Mutating a nanobody against an Ambispora protein

The target is 12738_t:CDS:1 from Ambispora, or possibly one domain of it: MSDKTYNVLYKPDTPSSVIDKHEADFKAQGAKVVRNKLYKGLMVTMPEANFTVFSAQKDPHIDTIEADGEVKTQ

The binder begins as this 116-residue nanobody: QVQLQESGGGLVQAGGSLRLSCAASGNVSSINVMGWYRQAPGKEREFVAGIADDETLYADSVKGRFTISRDNAKNTVYLQMNSLKPEDTAVYYCAAALRGRILIYWGQGTQVTVSS

A model of the two together, with the target as the first chain:
């Protein structure tokens, strides 16, 4: 089983308490989580988490979830 | 807060079909996503299917054979399993994720055994 790293970007007006809960929730599922110090975001490393990512994408506070190491031109 | 109860498991011959049900109770309004995982003996639990509103997601190994659906009036999710193979033999677990949290609740599981 190989881990994958995801970058979770929150909307700027997201309360820190929401992000705190999400961080704890990810950790409870065995993820390594790094809190971003510059933006409201989490870097989450866990085994392939299709259900978890699917669920998180429905959260109204989350702006985007992207796999780490992907390059996107906007 | 949320309880999940699976049913519909059993023994079936290869090529056959089964329909699993998972009824949610308790604080069901907090449920964001429901789905199914499975665990074969000696293996890790693996994702099978998930459903949120109209959106569905399937593991590659079951795509085209399994269909997830939801009855919101009954707070029940279903997994229709067609063209079953011995490799589908596992304990199937219902899963639910809560709105506003990245938290998974699990059912107790239901055994599916596919004989050749």
């Amino acid at each position: 089983m190989s881990d994958k790293t995801y970058n979770v970007l929150y909307k700027p007006d997201t309360p820190s308490s929401v992000i705190d809960k999400h961080e704890a929730d990810f950790k409870a599922q065995g993820a390594k989580v790094v809190r971003n110090k510059l933006y409201k975001g989490l870097m989450v490393t866990m085994p392939e988490a299709n259900f978890t990512v699917f669920s998180a994408q429905k959260d109204p506070h989350i702006d985007t979830i992207e796999a780490d190491g992907e390059v996107k031109t906007q | 807060q949320v309880q999940l109860q699976e049913s519909g498991g059993g023994l079936v011959q290869a090529g056959g079909s089964l329909r699993l049900s998972c009824a949610a109770s308790g604080n069901v309004s907090s449920i964001n996503v429901m789905g199914w995982y499975r665990q074969a003996p000696g293996k890790e639990r693996e994702f099978v299917a998930g459903i949120a509103d109209d959106e569905t997601l399937y593991a590659d190994s079951v795509k085209g054979r399994f269909t997830i659906s939801r009855d919101n009036a009954k707070n029940t999710v279903y997994l229709q399993m067609n063209s079953l193979k011995p490799e589908d033999t596992a304990v199937y677990y219902c899963a639910a994720a809560l709105r506003g949290r990245i938290l998974i609740y699990w059912g107790q599981g239901t055994q599916v055994t596919v004989s050749s």

The site is mostly helical, taking in target residues K21, H22, D25, F26, A28 and Q29, along with N50, F51, T52, F54, S55, A56 and K58. Target loops add M1, E48, D59 and I62. Numbering runs sequentially along each chain and follows no antibody scheme.

All structures and effects here are computed predictions about the interface, and none is measured. Every mutation is in the binder, and each mutant is compared with the parent, meaning the best design up to that point.

What does G35D do in CDR1? Predicted affinity decreases. The mutation puts a negative charge where there was no side chain, but neither parent nor mutant has a reliably predicted pose, so no contact can explain the drop.

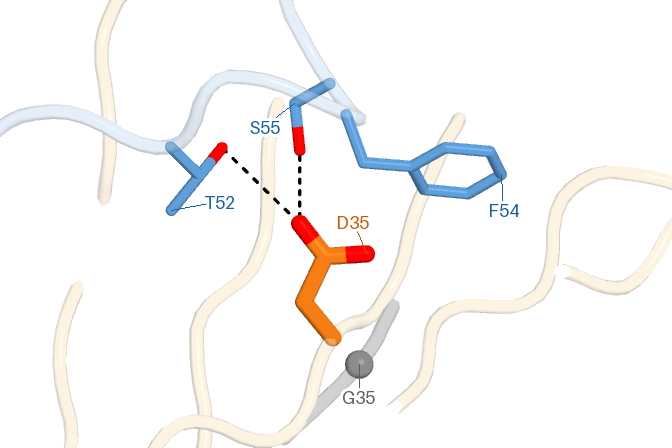
G35D near target T52, F54 and S55, with the parent laid onto the mutant's pose and the old residue in gray, the new in orange and the target's in blue. Here and below, any dashes link polar atoms that lie close in one sampled model; the text goes by what most predictions agree on, which may be fewer bonds.

How does the opposite charge fare, with G35K? This mutant underperforms in silico, and its placement is also uncertain. Since both charges do worse than glycine, the trouble may be size, or charge of either sign.

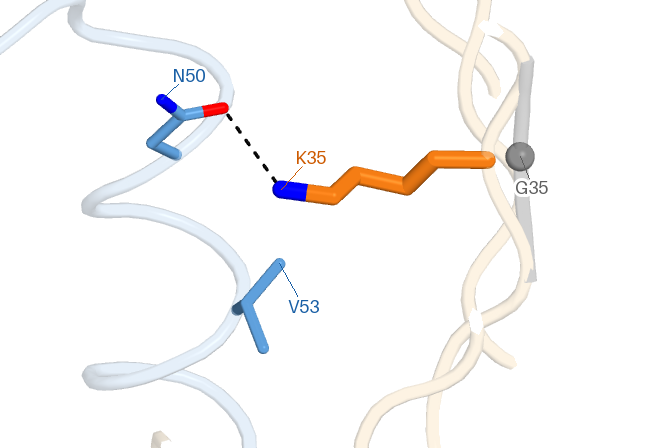
G35K near target N50 and V53, with the parent laid onto the mutant's pose.

What follows from E55P in CDR2? Predicted affinity goes down. Proline removes an acidic group and restricts the backbone, but without a dependable pose either change could be responsible.

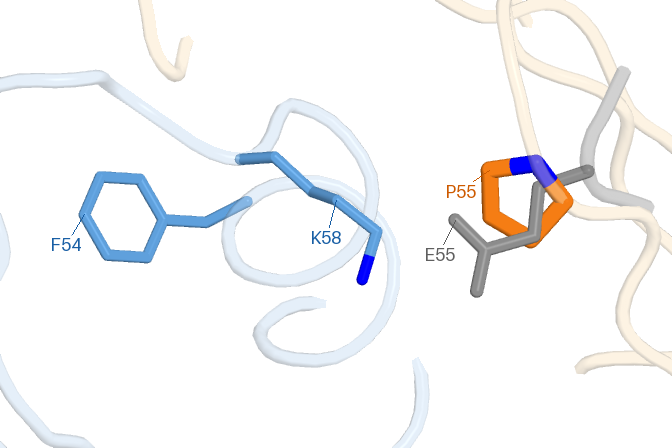
E55P with target F54 and K58.

What is the joint effect of G35W in CDR1 and A96L and L103H in CDR3? The mutant underperforms in silico. Two small residues grow and a hydrophobic one turns more polar, with the binding geometry still unresolved. No single mutation can be blamed, though none of these replacements for binder G35 has come with a gain.

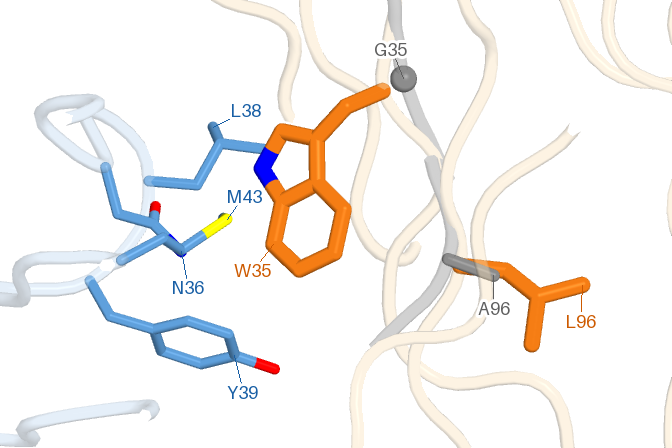
G35W and A96L near target N36, L38, Y39 and M43, with the parent laid onto the mutant's pose.

How does V33T in CDR1 compare? Predicted affinity is about unchanged, and the parent is kept. Threonine retains valine's branched shape while trading a methyl for a hydroxyl. With both poses in doubt, this says little about what the position prefers.

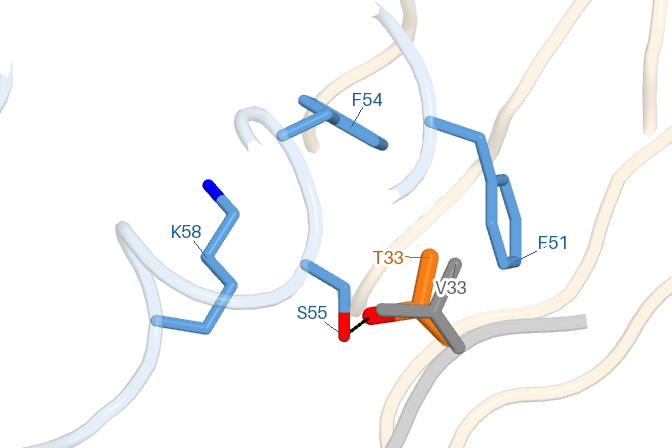
V33T with target F51, F54, S55 and K58.

What happens when E55R and L57K in CDR2 accompany I102L in CDR3? Predicted affinity decreases. CDR2 becomes much more positive while position 102 only changes its branching. The model offers no trustworthy contacts with which to separate these effects.

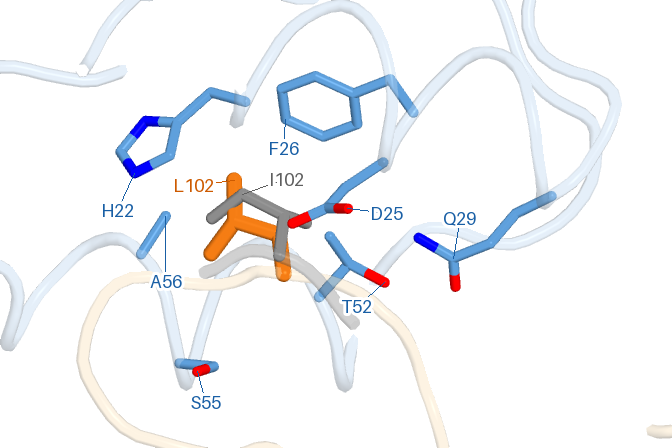
I102L with target H22, D25, F26, Q29, T52, S55 and A56.

What does R101K do in CDR3? It underperforms in silico. Lysine keeps the positive charge but lacks arginine's flat guanidinium group, which can donate hydrogen bonds in several directions. That difference may matter, although the pose is too uncertain to show it.

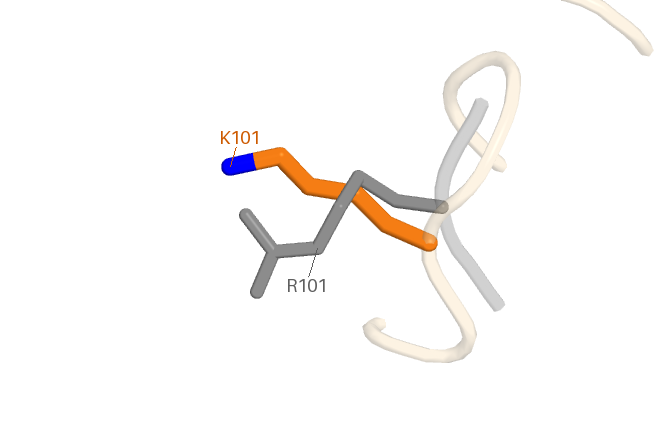
R101K, with the parent laid onto the mutant's pose and no target residue close enough to draw.

How do I51Y and E55W in CDR2 fare together with A95F in CDR3? Predicted affinity falls. Aromatic rings offer broad surfaces but need room, and adding these produces no well-defined complex. Their individual effects are unknown.

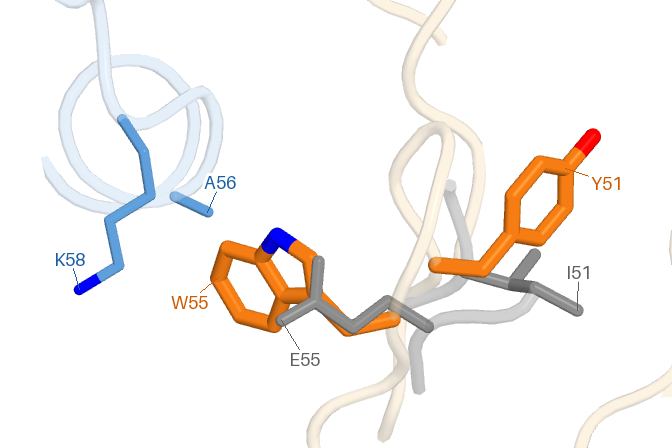
E55W and I51Y near target A56 and K58, with the parent laid onto the mutant's pose.

What comes of L57N in CDR2? The mutant underperforms in silico. A hydrophobic side chain gives way to a polar amide of similar size, but the docking remains too doubtful to identify a lost contact.

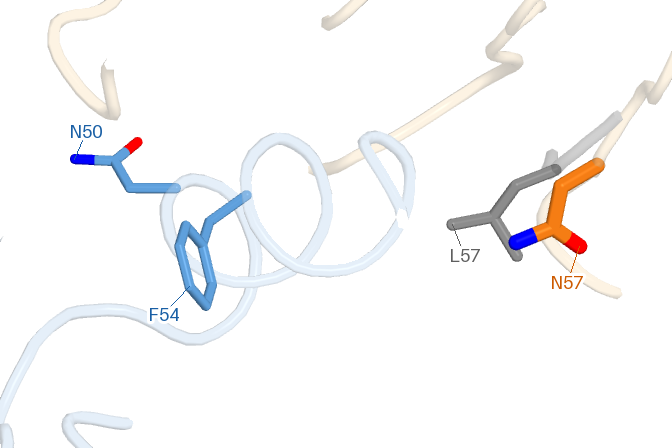
L57N with target N50 and F54.

What about A95W in CDR3? Predicted affinity decreases, again without a reliable pose. Taken with the mutant containing A95F, this suggests that a large ring may fit poorly at the base of the loop.

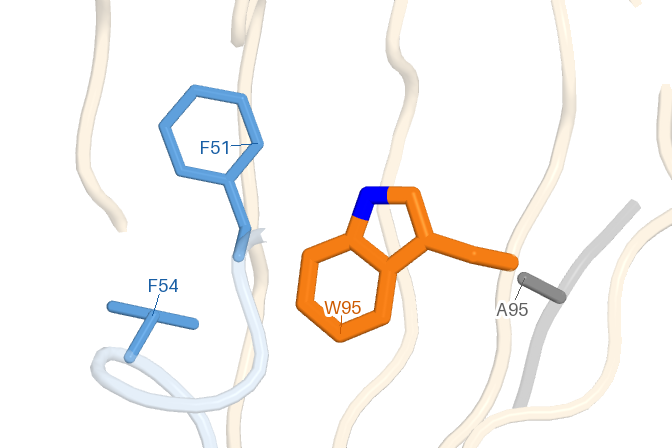
A95W with target F51 and F54.

What results from N32L in CDR1 with G100I and L103V in CDR3? The combination underperforms in silico. It removes a polar amide, replaces a flexible glycine and shortens a leucine. The complex is still ill defined, so the cause stays open.

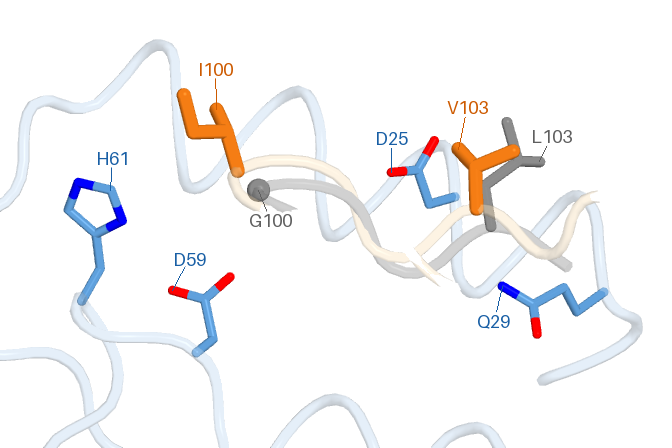
G100I and L103V with target D25, Q29, D59 and H61.

How does a mutant with N32R and G35P in CDR1 and I51V in CDR2 perform? Its predicted affinity is lower. Added charge, a constrained backbone and a smaller hydrophobic residue arrive together, and no credible pose distinguishes their effects.

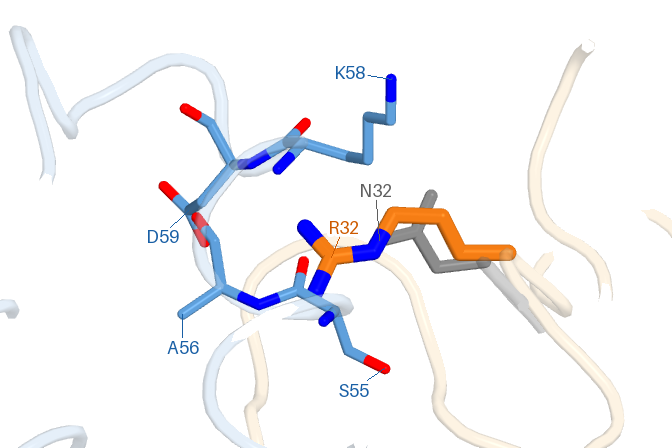
N32R with target S55, A56, K58 and D59.

What does A97I do in CDR3? It outperforms the parent in silico and becomes the new parent. The model now places the binder with confidence, and binder I97 rests against target F51 and S55. Isoleucine reaches farther than alanine and offers more nonpolar surface to the phenylalanine ring, which plausibly helps to fix the binder in one orientation.

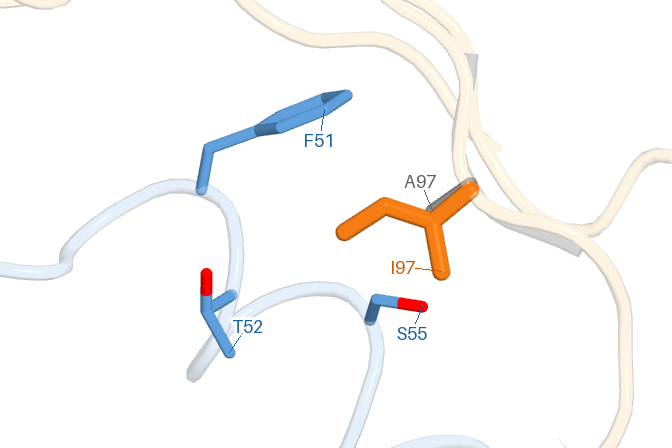
A97I with target F51, T52 and S55.

What is the effect of E55D in CDR2 with A95P and I102F in CDR3? Predicted affinity increases greatly, and all three mutations carry forward. Binder D55 keeps the glutamate's salt bridge to target K58 and its contact with target F54, and now also lies against that lysine. Binder P95 touches target F51, as the alanine did.

The contacts change most at binder position 102. Isoleucine met target H22, D25, F26 and T52. Phenylalanine gives up the packing against target D25 but adds target S55, A56 and I62, while its backbone stays hydrogen-bonded to target D25 and Q29. Nearby, binder I104 trades a backbone hydrogen bond to target Q29 for packing against it and leaves target F51, and binder L103 loses contact with target Q29. The ring appears to fill the space between the helical stretches more fully, but the gain can be credited only to the three mutations together.

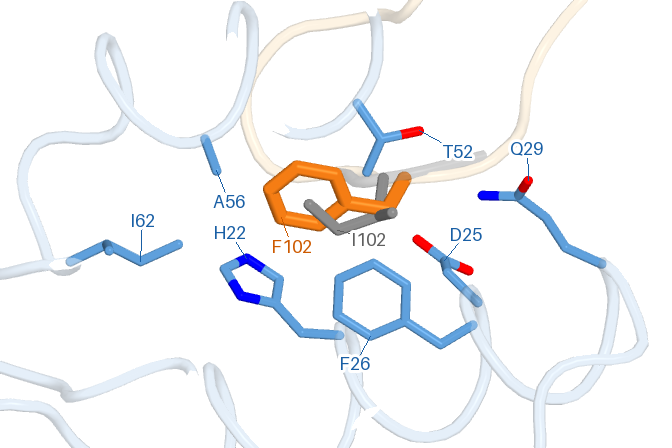
I102F with target H22, D25, F26, Q29, T52, A56 and I62.

How does R101N in CDR3 fare? Predicted affinity decreases sharply. Binder R101 lies along target K21 and D25 and forms a salt bridge with the aspartate, whereas the short, neutral asparagine only grazes target K21, H22 and D25. The backbone hydrogen bond from binder G100 to target H22 also disappears. Both reach and charge seem to matter. The earlier lysine result hints that arginine's head group counts too, though that mutant's pose was uncertain.

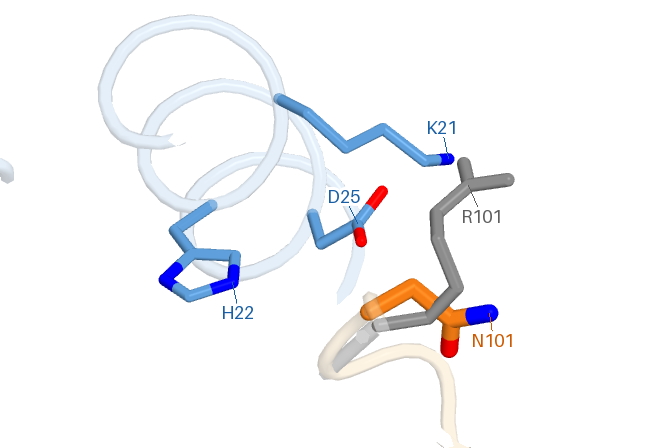
R101N with target K21, H22 and D25.

What happens with F102L? The mutant underperforms in silico. Leucine preserves the backbone hydrogen bonds and the contacts with target H22, F26, T52 and A56, but no longer reaches target S55 or I62. Binder I97 picks up target T52, and binder I104 shifts from target Q29 to F51, without making up the difference. The likely reading is that a broad ring fills this space better than a smaller aliphatic group.

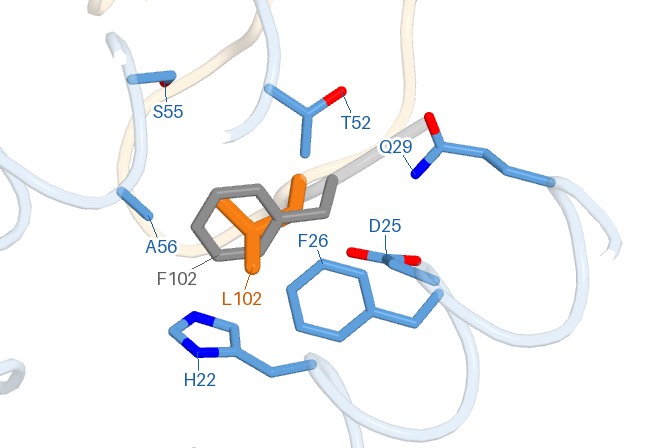
F102L with target H22, D25, F26, Q29, T52, S55 and A56.

What does L57D do in CDR2? Predicted affinity drops steeply. Both leucine and aspartate sit against target F54, so the contacts alone do not explain the loss. Pressing a carboxylate against a nonpolar ring probably strips water from the charge without supplying a partner. This fits the poorer results of L57N and the mutant containing L57K.

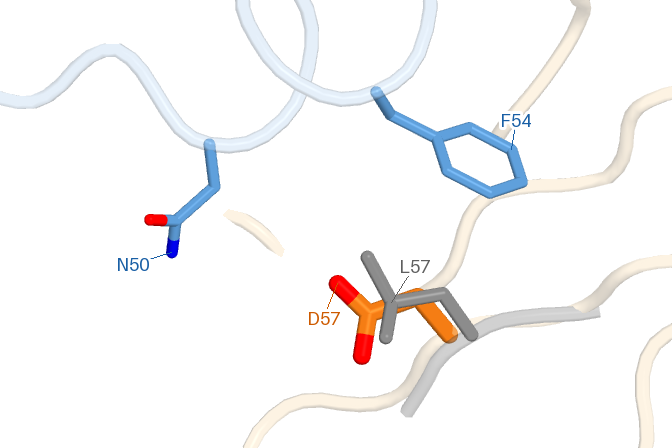
L57D with target N50 and F54.

How does F102Y compare? It performs about the same in silico, so the parent keeps F102. Tyrosine retains the backbone hydrogen bonds and the contacts with target H22, F26, S55 and A56. It loses target T52 and I62 but gains a hydrogen bond to target D59, which may offset the lost packing. Set beside F102L, this suggests that the aromatic ring matters more than reaching target I62.

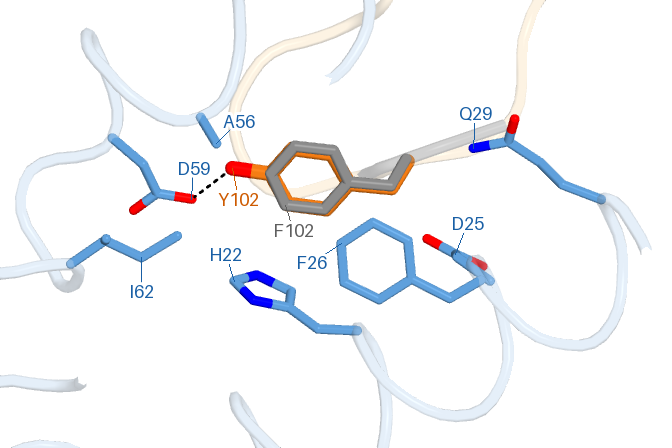
F102Y with target H22, D25, F26, Q29, A56, D59 and I62.

What follows from A52G in CDR2? Predicted affinity increases, and the mutation is kept. Alanine sat against target F54 and K58, which glycine hardly reaches. Binder V33 now contacts target K58, while binder D55 stops packing against that lysine but holds its salt bridge. Removing the methyl may let the lysine settle toward CDR1 or allow CDR2 to relax, though the contacts do not establish why this exchange helps.

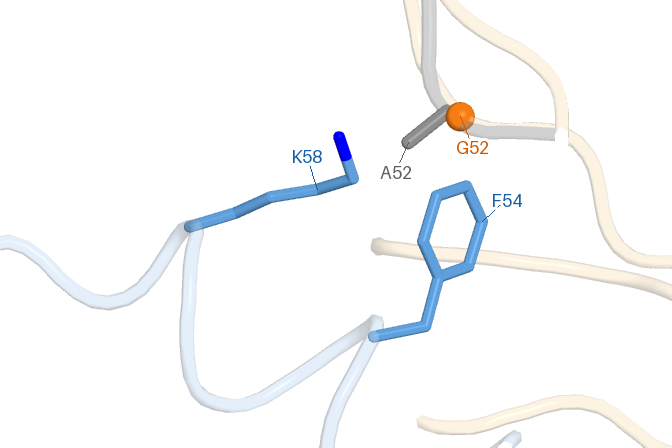
A52G with target F54 and K58.

The best design overall carries A52G, E55D, A95P, A97I and I102F, has a confidently modelled interface and far outperforms the starting nanobody in silico: QVQLQESGGGLVQAGGSLRLSCAASGNVSSINVMGWYRQAPGKEREFVAGIGDDDTLYADSVKGRFTISRDNAKNTVYLQMNSLKPEDTAVYYCPAILRGRFLIYWGQGTQVTVSS

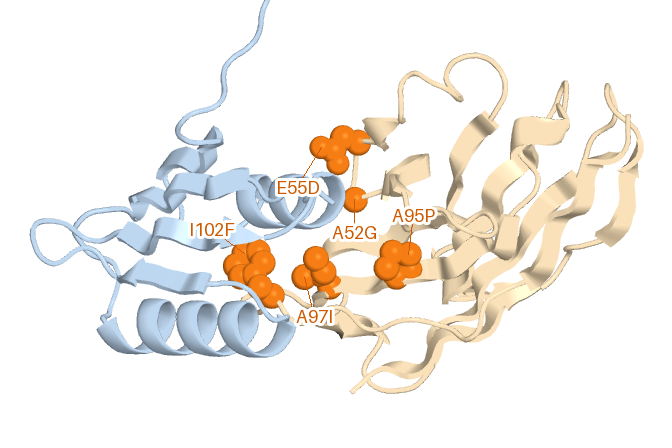
The whole final complex, with the target in pale blue, the binder in pale orange and the side chains that differ from the start as orange spheres.

Against this target, the predictions favor nonpolar cover for the rings of target F51 and F54. Target F51 meets binder I97, the mutation that first gives a defined pose, as well as binder V33, P95 and framework residues Y37 and F47. Target F54 meets binder V33 and L57, and the latter is best left hydrophobic. Between the helical stretches, around target H22, F26, S55 and A56, they favor phenylalanine or tyrosine at binder position 102, with its backbone bonded to target D25 and Q29.

The modelled polar contacts call for arginine at binder position 101 to pair with target D25, beside binder G100, whose backbone bonds to target H22. On the other side, an acidic residue at binder position 55 pairs with target K58, glycine is preferred to alanine at binder position 52, and binder N32 hydrogen-bonds to target S55. The predictions argue most strongly against a short neutral residue at binder position 101 or an acid at 57, and also against shrinking the ring at 102 to leucine. More tentatively, because those poses are uncertain, they disfavor replacing binder G35 or putting a large aromatic at binder position 95.